# Substitutions in an antibody Fv modelled against a *Listeria grayi* DUF4176 protein

The target was a DUF4176 domain-containing protein from *Listeria grayi*. The site examined comprised a strand, a helix and the loop following each.

Target sequence: MLTKDALPIGSIVYLKKSLKKIMITGRLIIDSEKEEQVVFDYSGCEYPKGVVDETILAFNQEDITDVRYRGYSDDDEEELIKRMMEWQEEELGLKQQEEASELEL

Starting Fv: VH: DVQLQESGPSLVKPSQTLSLTCSVTGDSEDTDYVSWIRKFPGNRLEYMGYVFLYRIKFYNPSLKSRISITRDTSKNQYYLDLNSVTTEDTATYYCANRTARYWGQGTLVTVSA VL: DIVLTQSPATLSVTPGNSVSLSCRASQSVSNRLHWYQQKSHESPRLLIKYANELESGIPSRFSGSGSGTDFTLSINSVETEDFGMYFCQQLNSFPKTFGGGTKLEIK

Residues are numbered sequentially along each chain, not by an antibody scheme. Binder residues are labelled heavy or light, and unlabelled residues belong to the target. All structures and substitution effects were computed, not measured. Each design was built on and compared with the baseline, the best design up to that point.

## Leucine in place of heavy Phe58

The starting Fv could not be placed reliably on the target, so heavy Phe58 had no assignable contacts. Carrying leucine there, the Fv was predicted to be a far stronger binder, and it became the baseline.

Heavy Leu58 nestled among Ile30, Gln37, Glu91 and Leu94, where the strand and helix regions met. Its smaller aliphatic side chain may have fitted a space poorly suited to a rigid ring.

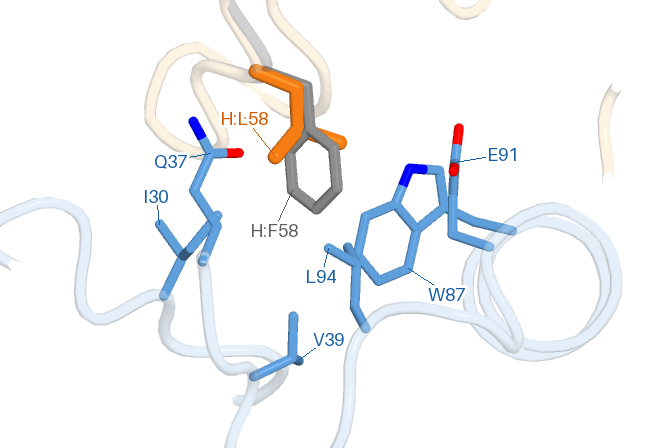
Leucine (orange) in place of heavy Phe58 (gray), with target residues in blue, including Ile30, Gln37, Glu91 and Leu94. The close-ups each come from a single predicted structure, whose polar contacts are dashed; the text counts only contacts that most of the models share.

## Tyrosine in place of heavy Arg55

Heavy Arg55 lay against Ile29. With tyrosine substituted, the predicted binding outlook was positive, and the substitution was carried forward.

Heavy Tyr55 hydrogen-bonded to the backbone of Arg27, and heavy Lys64 gained a bond to that of Lys34. The ring plausibly held its hydroxyl at a suitable distance from the strand.

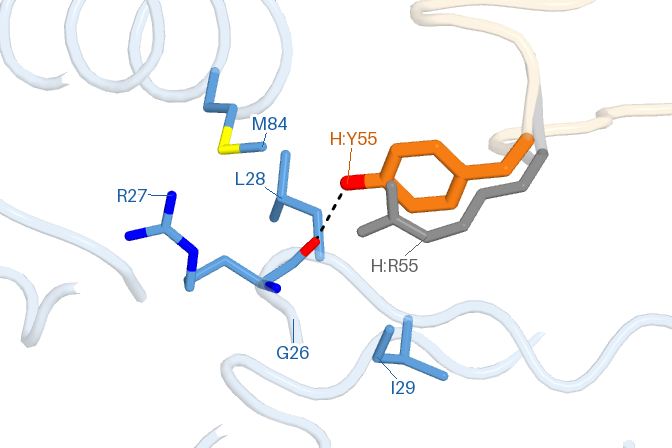
Tyrosine in place of heavy Arg55, with target Arg27, Leu28 and Ile29.

## Proline in place of heavy Tyr55

Proline replaced the tyrosine bonded to the Arg27 backbone. What this produced, in the prediction, was much weaker binding, and tyrosine was kept.

Heavy Pro55 made no consistent contact. Light Asn92 gained a backbone bond with Gly93, but heavy Lys64 released Lys34, and Glu90 lost its packing with heavy Tyr33 and its salt bridge with light Lys96. Proline has no hydrogen-bond donor and restricts the backbone, so it may also have distorted CDR-H2.

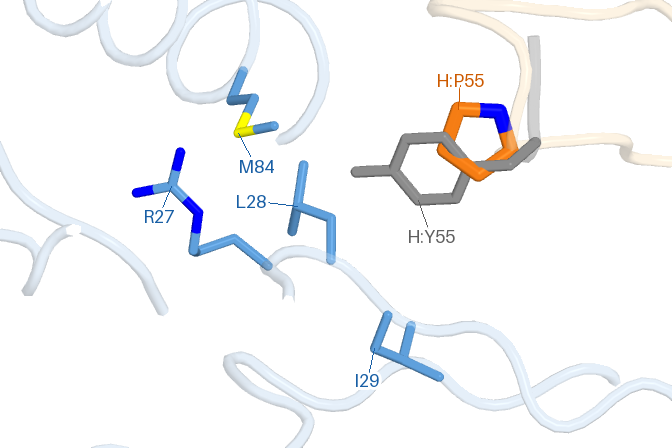
Proline in place of heavy Tyr55, with target Arg27, Leu28 and Ile29.

## Isoleucine in place of both heavy Leu53 and heavy Leu58

Heavy Leu53 touched Leu80 and Met84, while heavy Leu58 touched Ile30, Gln37, Glu91 and Leu94. The computed result for the two isoleucines was that binding deteriorated, and neither was retained.

Heavy Ile53 kept only Met84, and heavy Ile58 rested on Trp87 instead. Contacts formed elsewhere with Arg83 and Trp87, but Glu90 again lost packing and a salt bridge. Branching nearer the backbone may have spoiled the fit, although the two effects could not be separated.

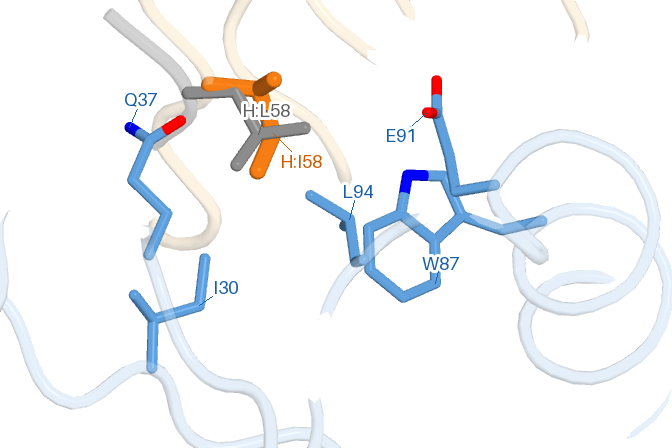
Isoleucine in place of heavy Leu58, with target Ile30, Gln37, Trp87, Glu91 and Leu94.

## Lysine in place of heavy Leu58

Lysine put a positive charge where heavy Leu58 had met Ile30, Gln37, Glu91 and Leu94. Modelled binding under this substitution was impaired, and the baseline stood.

Heavy Lys58 formed a salt bridge with Glu91 but gave up leucine's packing. Heavy Tyr33 also lost its hold on Glu90, despite gains elsewhere at Arg83 and Met84. An ion pair apparently could not replace a well-fitted nonpolar side chain.

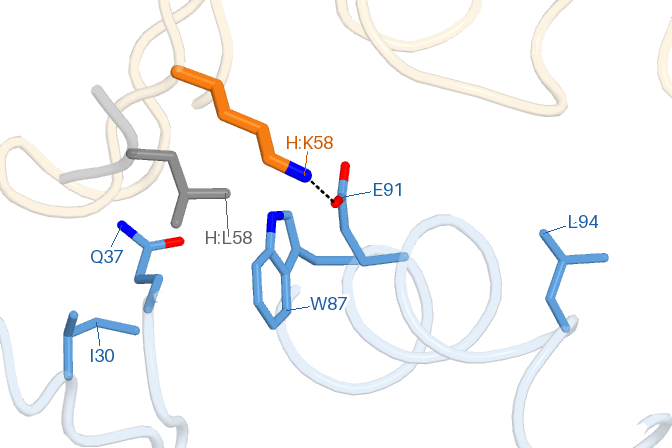
Lysine in place of heavy Leu58, with target Ile30, Gln37, Glu91 and Leu94.

## Valine in place of heavy Tyr55, histidine in place of light Arg32

Both original residues bonded to the target backbone, heavy Tyr55 at Arg27 and light Arg32 at Glu89 and Glu90. In the prediction, the double mutant looked like a large step backward, and it was set aside.

Heavy Val55 only grazed Leu28, light His32 found no lasting partner, and the bridge from light Lys96 to Glu90 disappeared. Both shorter side chains probably fell out of reach, leaving their shares of the loss unresolved.

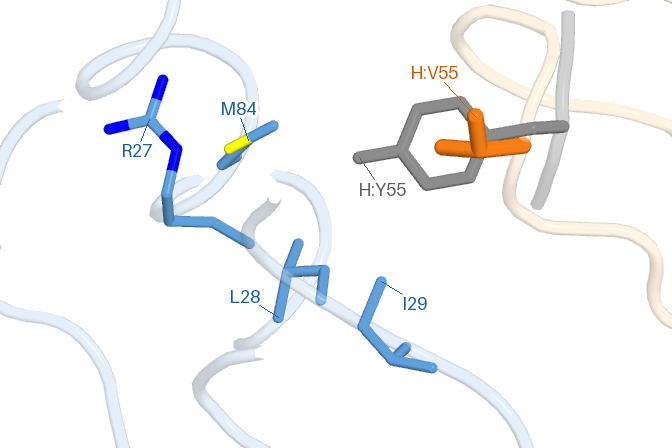
Valine in place of heavy Tyr55, with target Arg27, Leu28 and Ile29.

## Tyrosine in place of heavy Ile56, histidine in place of light Arg32

Heavy Ile56 sat against Leu28, Ile30 and Trp87, and light Arg32 bonded to the Glu89 and Glu90 backbone. Carrying tyrosine and histidine, the Fv was expected to be a far weaker binder than the baseline, which was kept.

No dependable arrangement of the complex emerged, so contacts could not explain the result. Crowding by the tyrosine and loss of the arginine's bonds were both possible.

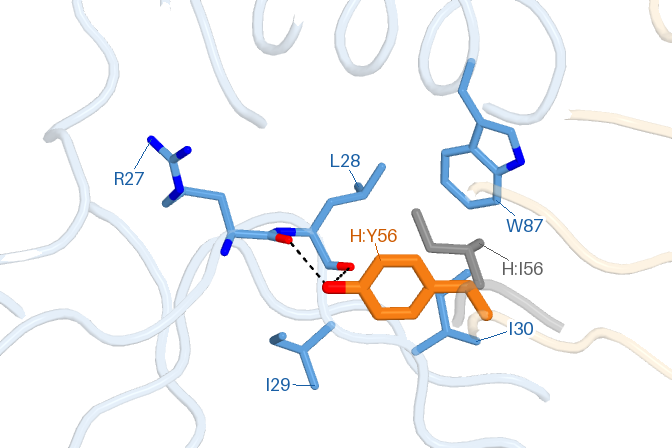
Tyrosine in place of heavy Ile56, with target Leu28, Ile30 and Trp87.

## Aspartate in place of heavy Tyr33

Heavy Tyr33 both leaned on Glu90 and hydrogen-bonded to it. The computed outlook for aspartate was negative, and tyrosine stayed.

Heavy Asp33 had no persistent contact. Heavy Tyr50 gained packing with Glu91, but light Lys96 lost its Glu90 bridge and heavy Lys64 its Lys34 bond. A short carboxylate probably suited this acidic patch poorly, removing a donor while adding like charge.

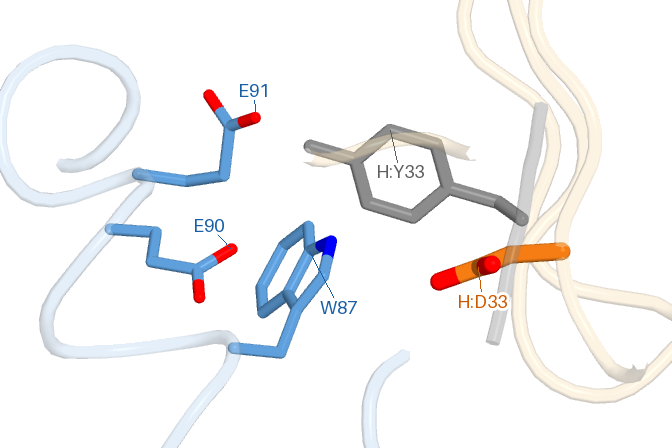
Aspartate in place of heavy Tyr33, with target Trp87, Glu90 and Glu91.

## Lysine in place of light Arg32

Light Arg32 bonded to the backbone of Glu89 and Glu90, near the helix end. Lysine produced essentially unaltered predicted binding and was not adopted.

Light Lys32 kept the Glu89 bond, while heavy Tyr50 gained packing with Trp87 and the heavy Lys57 backbone bonded to Gln37. Either long, positive side chain seemed able to serve the carbonyls exposed where a helix ends.

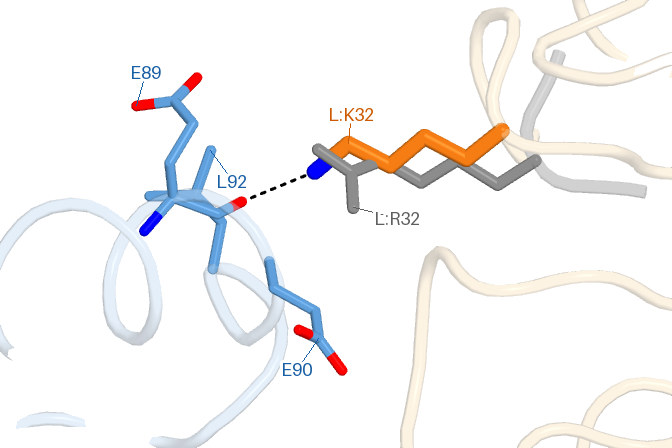
Lysine in place of light Arg32, with target Glu89, Glu90 and Leu92.

## Leucine in place of heavy Asp32

Heavy Asp32 formed a salt bridge with Arg83. The finding for leucine was that modelled binding held steady, and the baseline was unchanged.

Heavy Leu32 rested against Arg83, and further packing appeared at Met84, Trp87 and Glu90. Either the bridge contributed little, as is common for exposed ion pairs, or the new packing compensated.

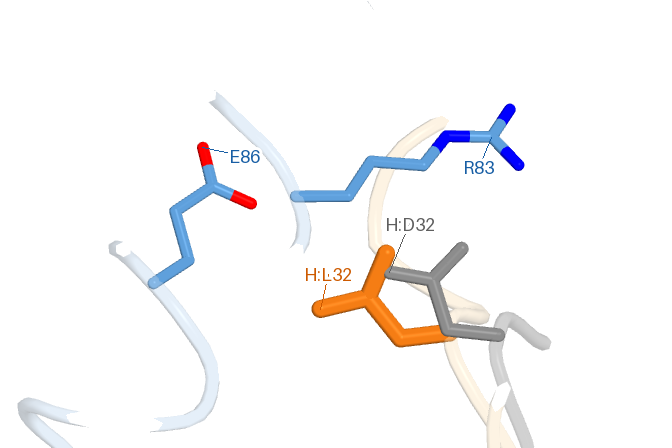
Leucine in place of heavy Asp32, with target Arg83 and Glu86.

## Phenylalanine in place of heavy Leu53

Heavy Leu53 covered Leu80 and Met84 on the helix. Under phenylalanine, predicted binding was impaired, so leucine remained.

Heavy Phe53 touched the same residues, and the contacts therefore did not explain the decline. A poorer fit of the flat ring was one possibility.

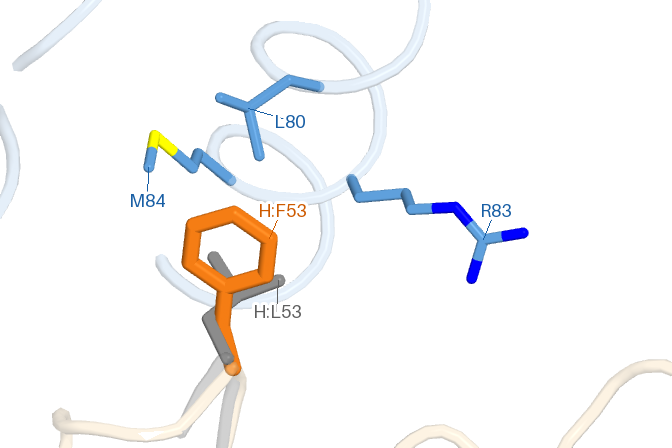
Phenylalanine in place of heavy Leu53, with target Leu80, Arg83 and Met84.

## Tryptophan in place of heavy Tyr54, valine in place of heavy Ile56

Heavy Tyr54 had no regular target contact, whereas heavy Ile56 met Leu28, Ile30 and Trp87. As modelled, this mutant looked like an improvement, and it became the baseline.

Heavy Trp54 just brushed Leu80, and heavy Val56 retained Ile30 and Trp87. Heavy Phe52 gained packing with Leu28 and Met84. The smaller valine may have made room for that ring, but neither substitution was tested alone.

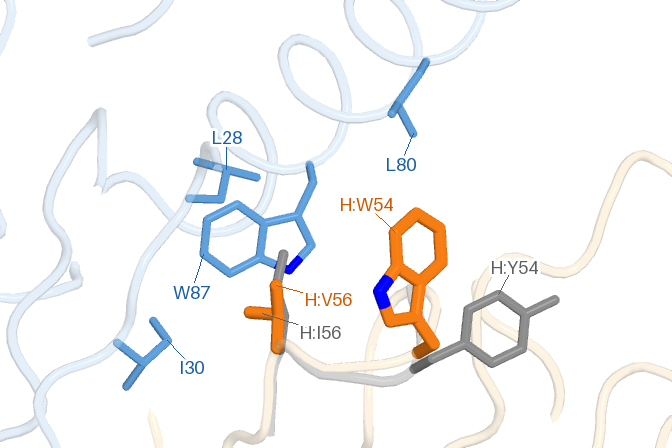
Tryptophan in place of heavy Tyr54 and valine in place of heavy Ile56, with target Leu28, Ile30, Leu80 and Trp87.

## Glutamine in place of heavy Tyr33, tyrosine in place of heavy Val56

Heavy Tyr33 engaged Glu90, and heavy Val56 lay against Ile30 and Trp87. Carrying both substitutions, the Fv was predicted to bind far more weakly, and neither was kept.

Heavy Gln33 scarcely reached Trp87 and Glu91. Heavy Tyr56 kept valine's partners and added Ser32 and a bond to Gln37, but heavy Tyr50, heavy Phe52 and heavy Leu58 lost interactions with Glu91, Met84 and Trp87, respectively. The bulky ring may have displaced its neighbours, though losing the Glu90 interaction could have mattered as much.

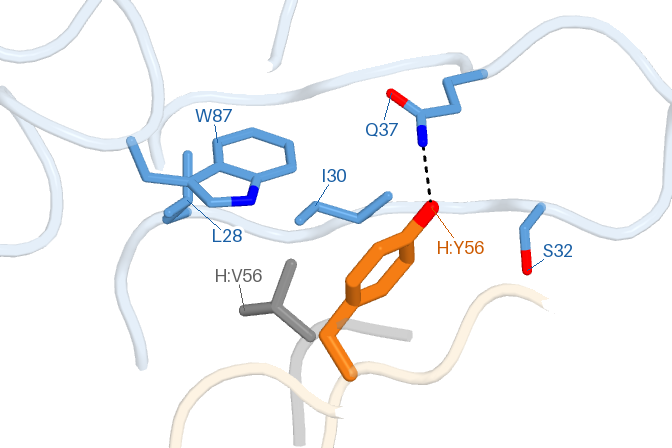
Tyrosine in place of heavy Val56, with target Ile30, Ser32, Gln37 and Trp87.

## Phenylalanine in place of heavy Trp54, arginine in place of light Lys96

Heavy Trp54 skimmed Leu80, and light Lys96 formed salt bridges with Glu90 and Glu91. The modelled outlook for the pair was negative, and the baseline stood.

Light Arg96 preserved the bridges, while heavy Phe54 made no stable contact. Heavy Phe52 slipped from Leu28 and heavy Leu58 from Gln37. Looser CDR-H2 packing was a plausible cause, but it could not be assigned to either substitution.

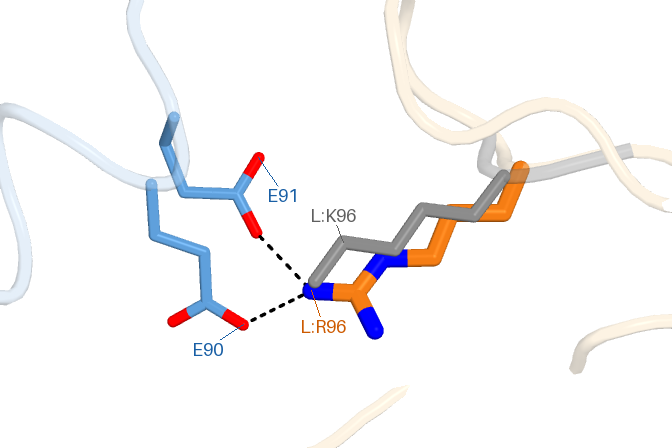
Arginine in place of light Lys96, with target Glu90 and Glu91.

## Tyrosine in place of heavy Phe52, lysine in place of heavy Leu53

Heavy Phe52 lay among Leu28, Arg83, Met84 and Trp87, beside heavy Leu53 on Leu80 and Met84. What these substitutions produced was much weaker computed binding, and both were discarded.

The Fv could no longer be positioned with confidence, leaving no contacts to interpret. Burying a hydroxyl or a charge on this largely nonpolar surface may have been costly.

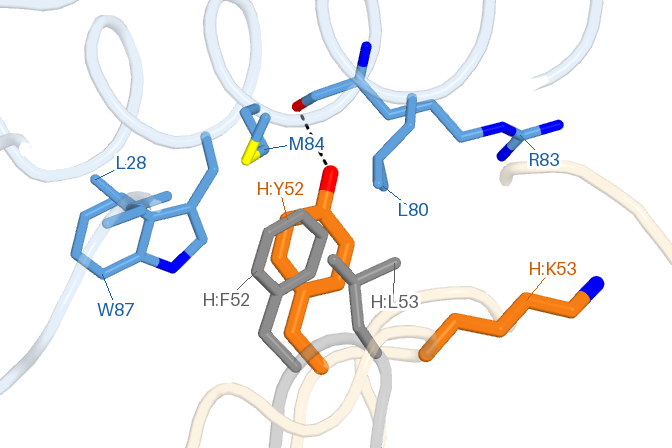
Tyrosine in place of heavy Phe52 and lysine in place of heavy Leu53, with target Leu28, Leu80, Arg83, Met84 and Trp87.

## Methionine in place of heavy Phe52, asparagine in place of heavy Tyr55

Heavy Phe52 spanned Leu28, Arg83, Met84 and Trp87, and heavy Tyr55 bonded to the Arg27 backbone. The conclusion for this design was that predicted binding deteriorated sharply, and it was not retained.

Heavy Met52 kept only Trp87, and heavy Asn55 lacked a consistent partner. Heavy Trp54 gained contacts with Leu28 and Met84, but heavy Leu53 lost Met84 and heavy Val56 lost Trp87. The loop appeared to rearrange on losing one or both rings.

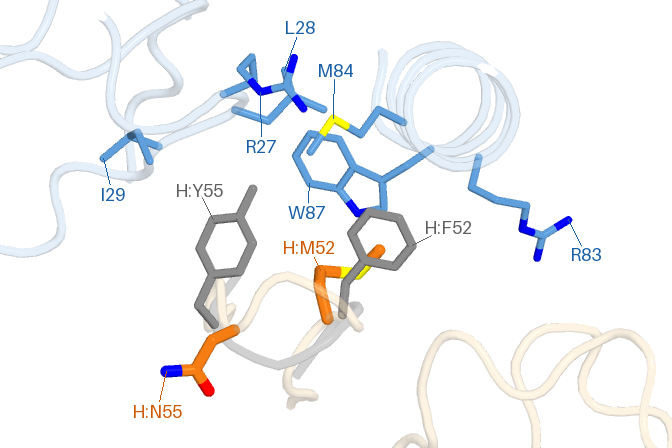
Methionine in place of heavy Phe52 and asparagine in place of heavy Tyr55, with target Arg27, Leu28, Met84 and Trp87.

## The final design and the target's preferences

The best design carried tryptophan in place of heavy Tyr54, tyrosine in place of heavy Arg55, valine in place of heavy Ile56 and leucine in place of heavy Phe58, all in CDR-H2. It was predicted to bind far better than the starting Fv, with moderate confidence in the modelled interface.

Final Fv: VH: DVQLQESGPSLVKPSQTLSLTCSVTGDSEDTDYVSWIRKFPGNRLEYMGYVFLWYVKLYNPSLKSRISITRDTSKNQYYLDLNSVTTEDTATYYCANRTARYWGQGTLVTVSA VL: DIVLTQSPATLSVTPGNSVSLSCRASQSVSNRLHWYQQKSHESPRLLIKYANELESGIPSRFSGSGSGTDFTLSINSVETEDFGMYFCQQLNSFPKTFGGGTKLEIK

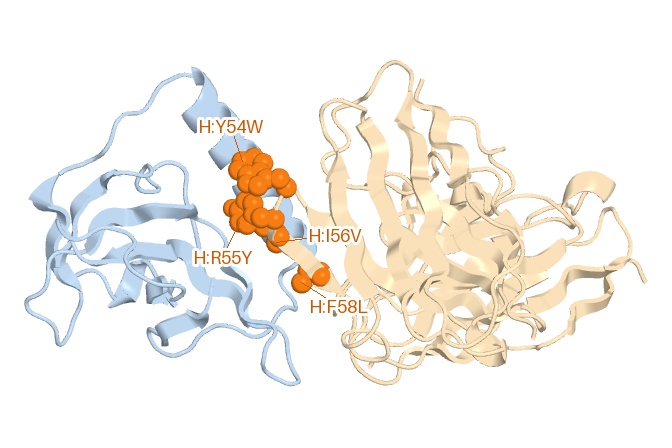
The final complex, with the target pale blue, the binder pale orange and side chains differing from the start as orange spheres.

The predictions favored a closely fitted nonpolar core over Leu28, Ile30, Leu80, Met84 and Trp87: phenylalanine at heavy 52, leucine at heavy 53 and 58, and a compact aliphatic residue at heavy 56. Heavy Trp54 and heavy Val56 were favored as a pair.

Around that core, they favored hydrogen-bond donors with reach: heavy Tyr55 for the Arg27 backbone, heavy Tyr33 for Glu90, and arginine or lysine at light 32 for the helix end. Heavy Arg98 supplied positive charge to Glu90, and light Lys96 to both Glu90 and Glu91. Heavy 32 tolerated either aspartate or leucine.

The predictions disfavored proline at heavy 55, aspartate at heavy 33, lysine at heavy 58 and phenylalanine at heavy 53 or 58. Paired substitutions argued less directly against tyrosine at heavy 56, histidine at light 32, short side chains at heavy 55 and added polarity at heavy 52 or 53.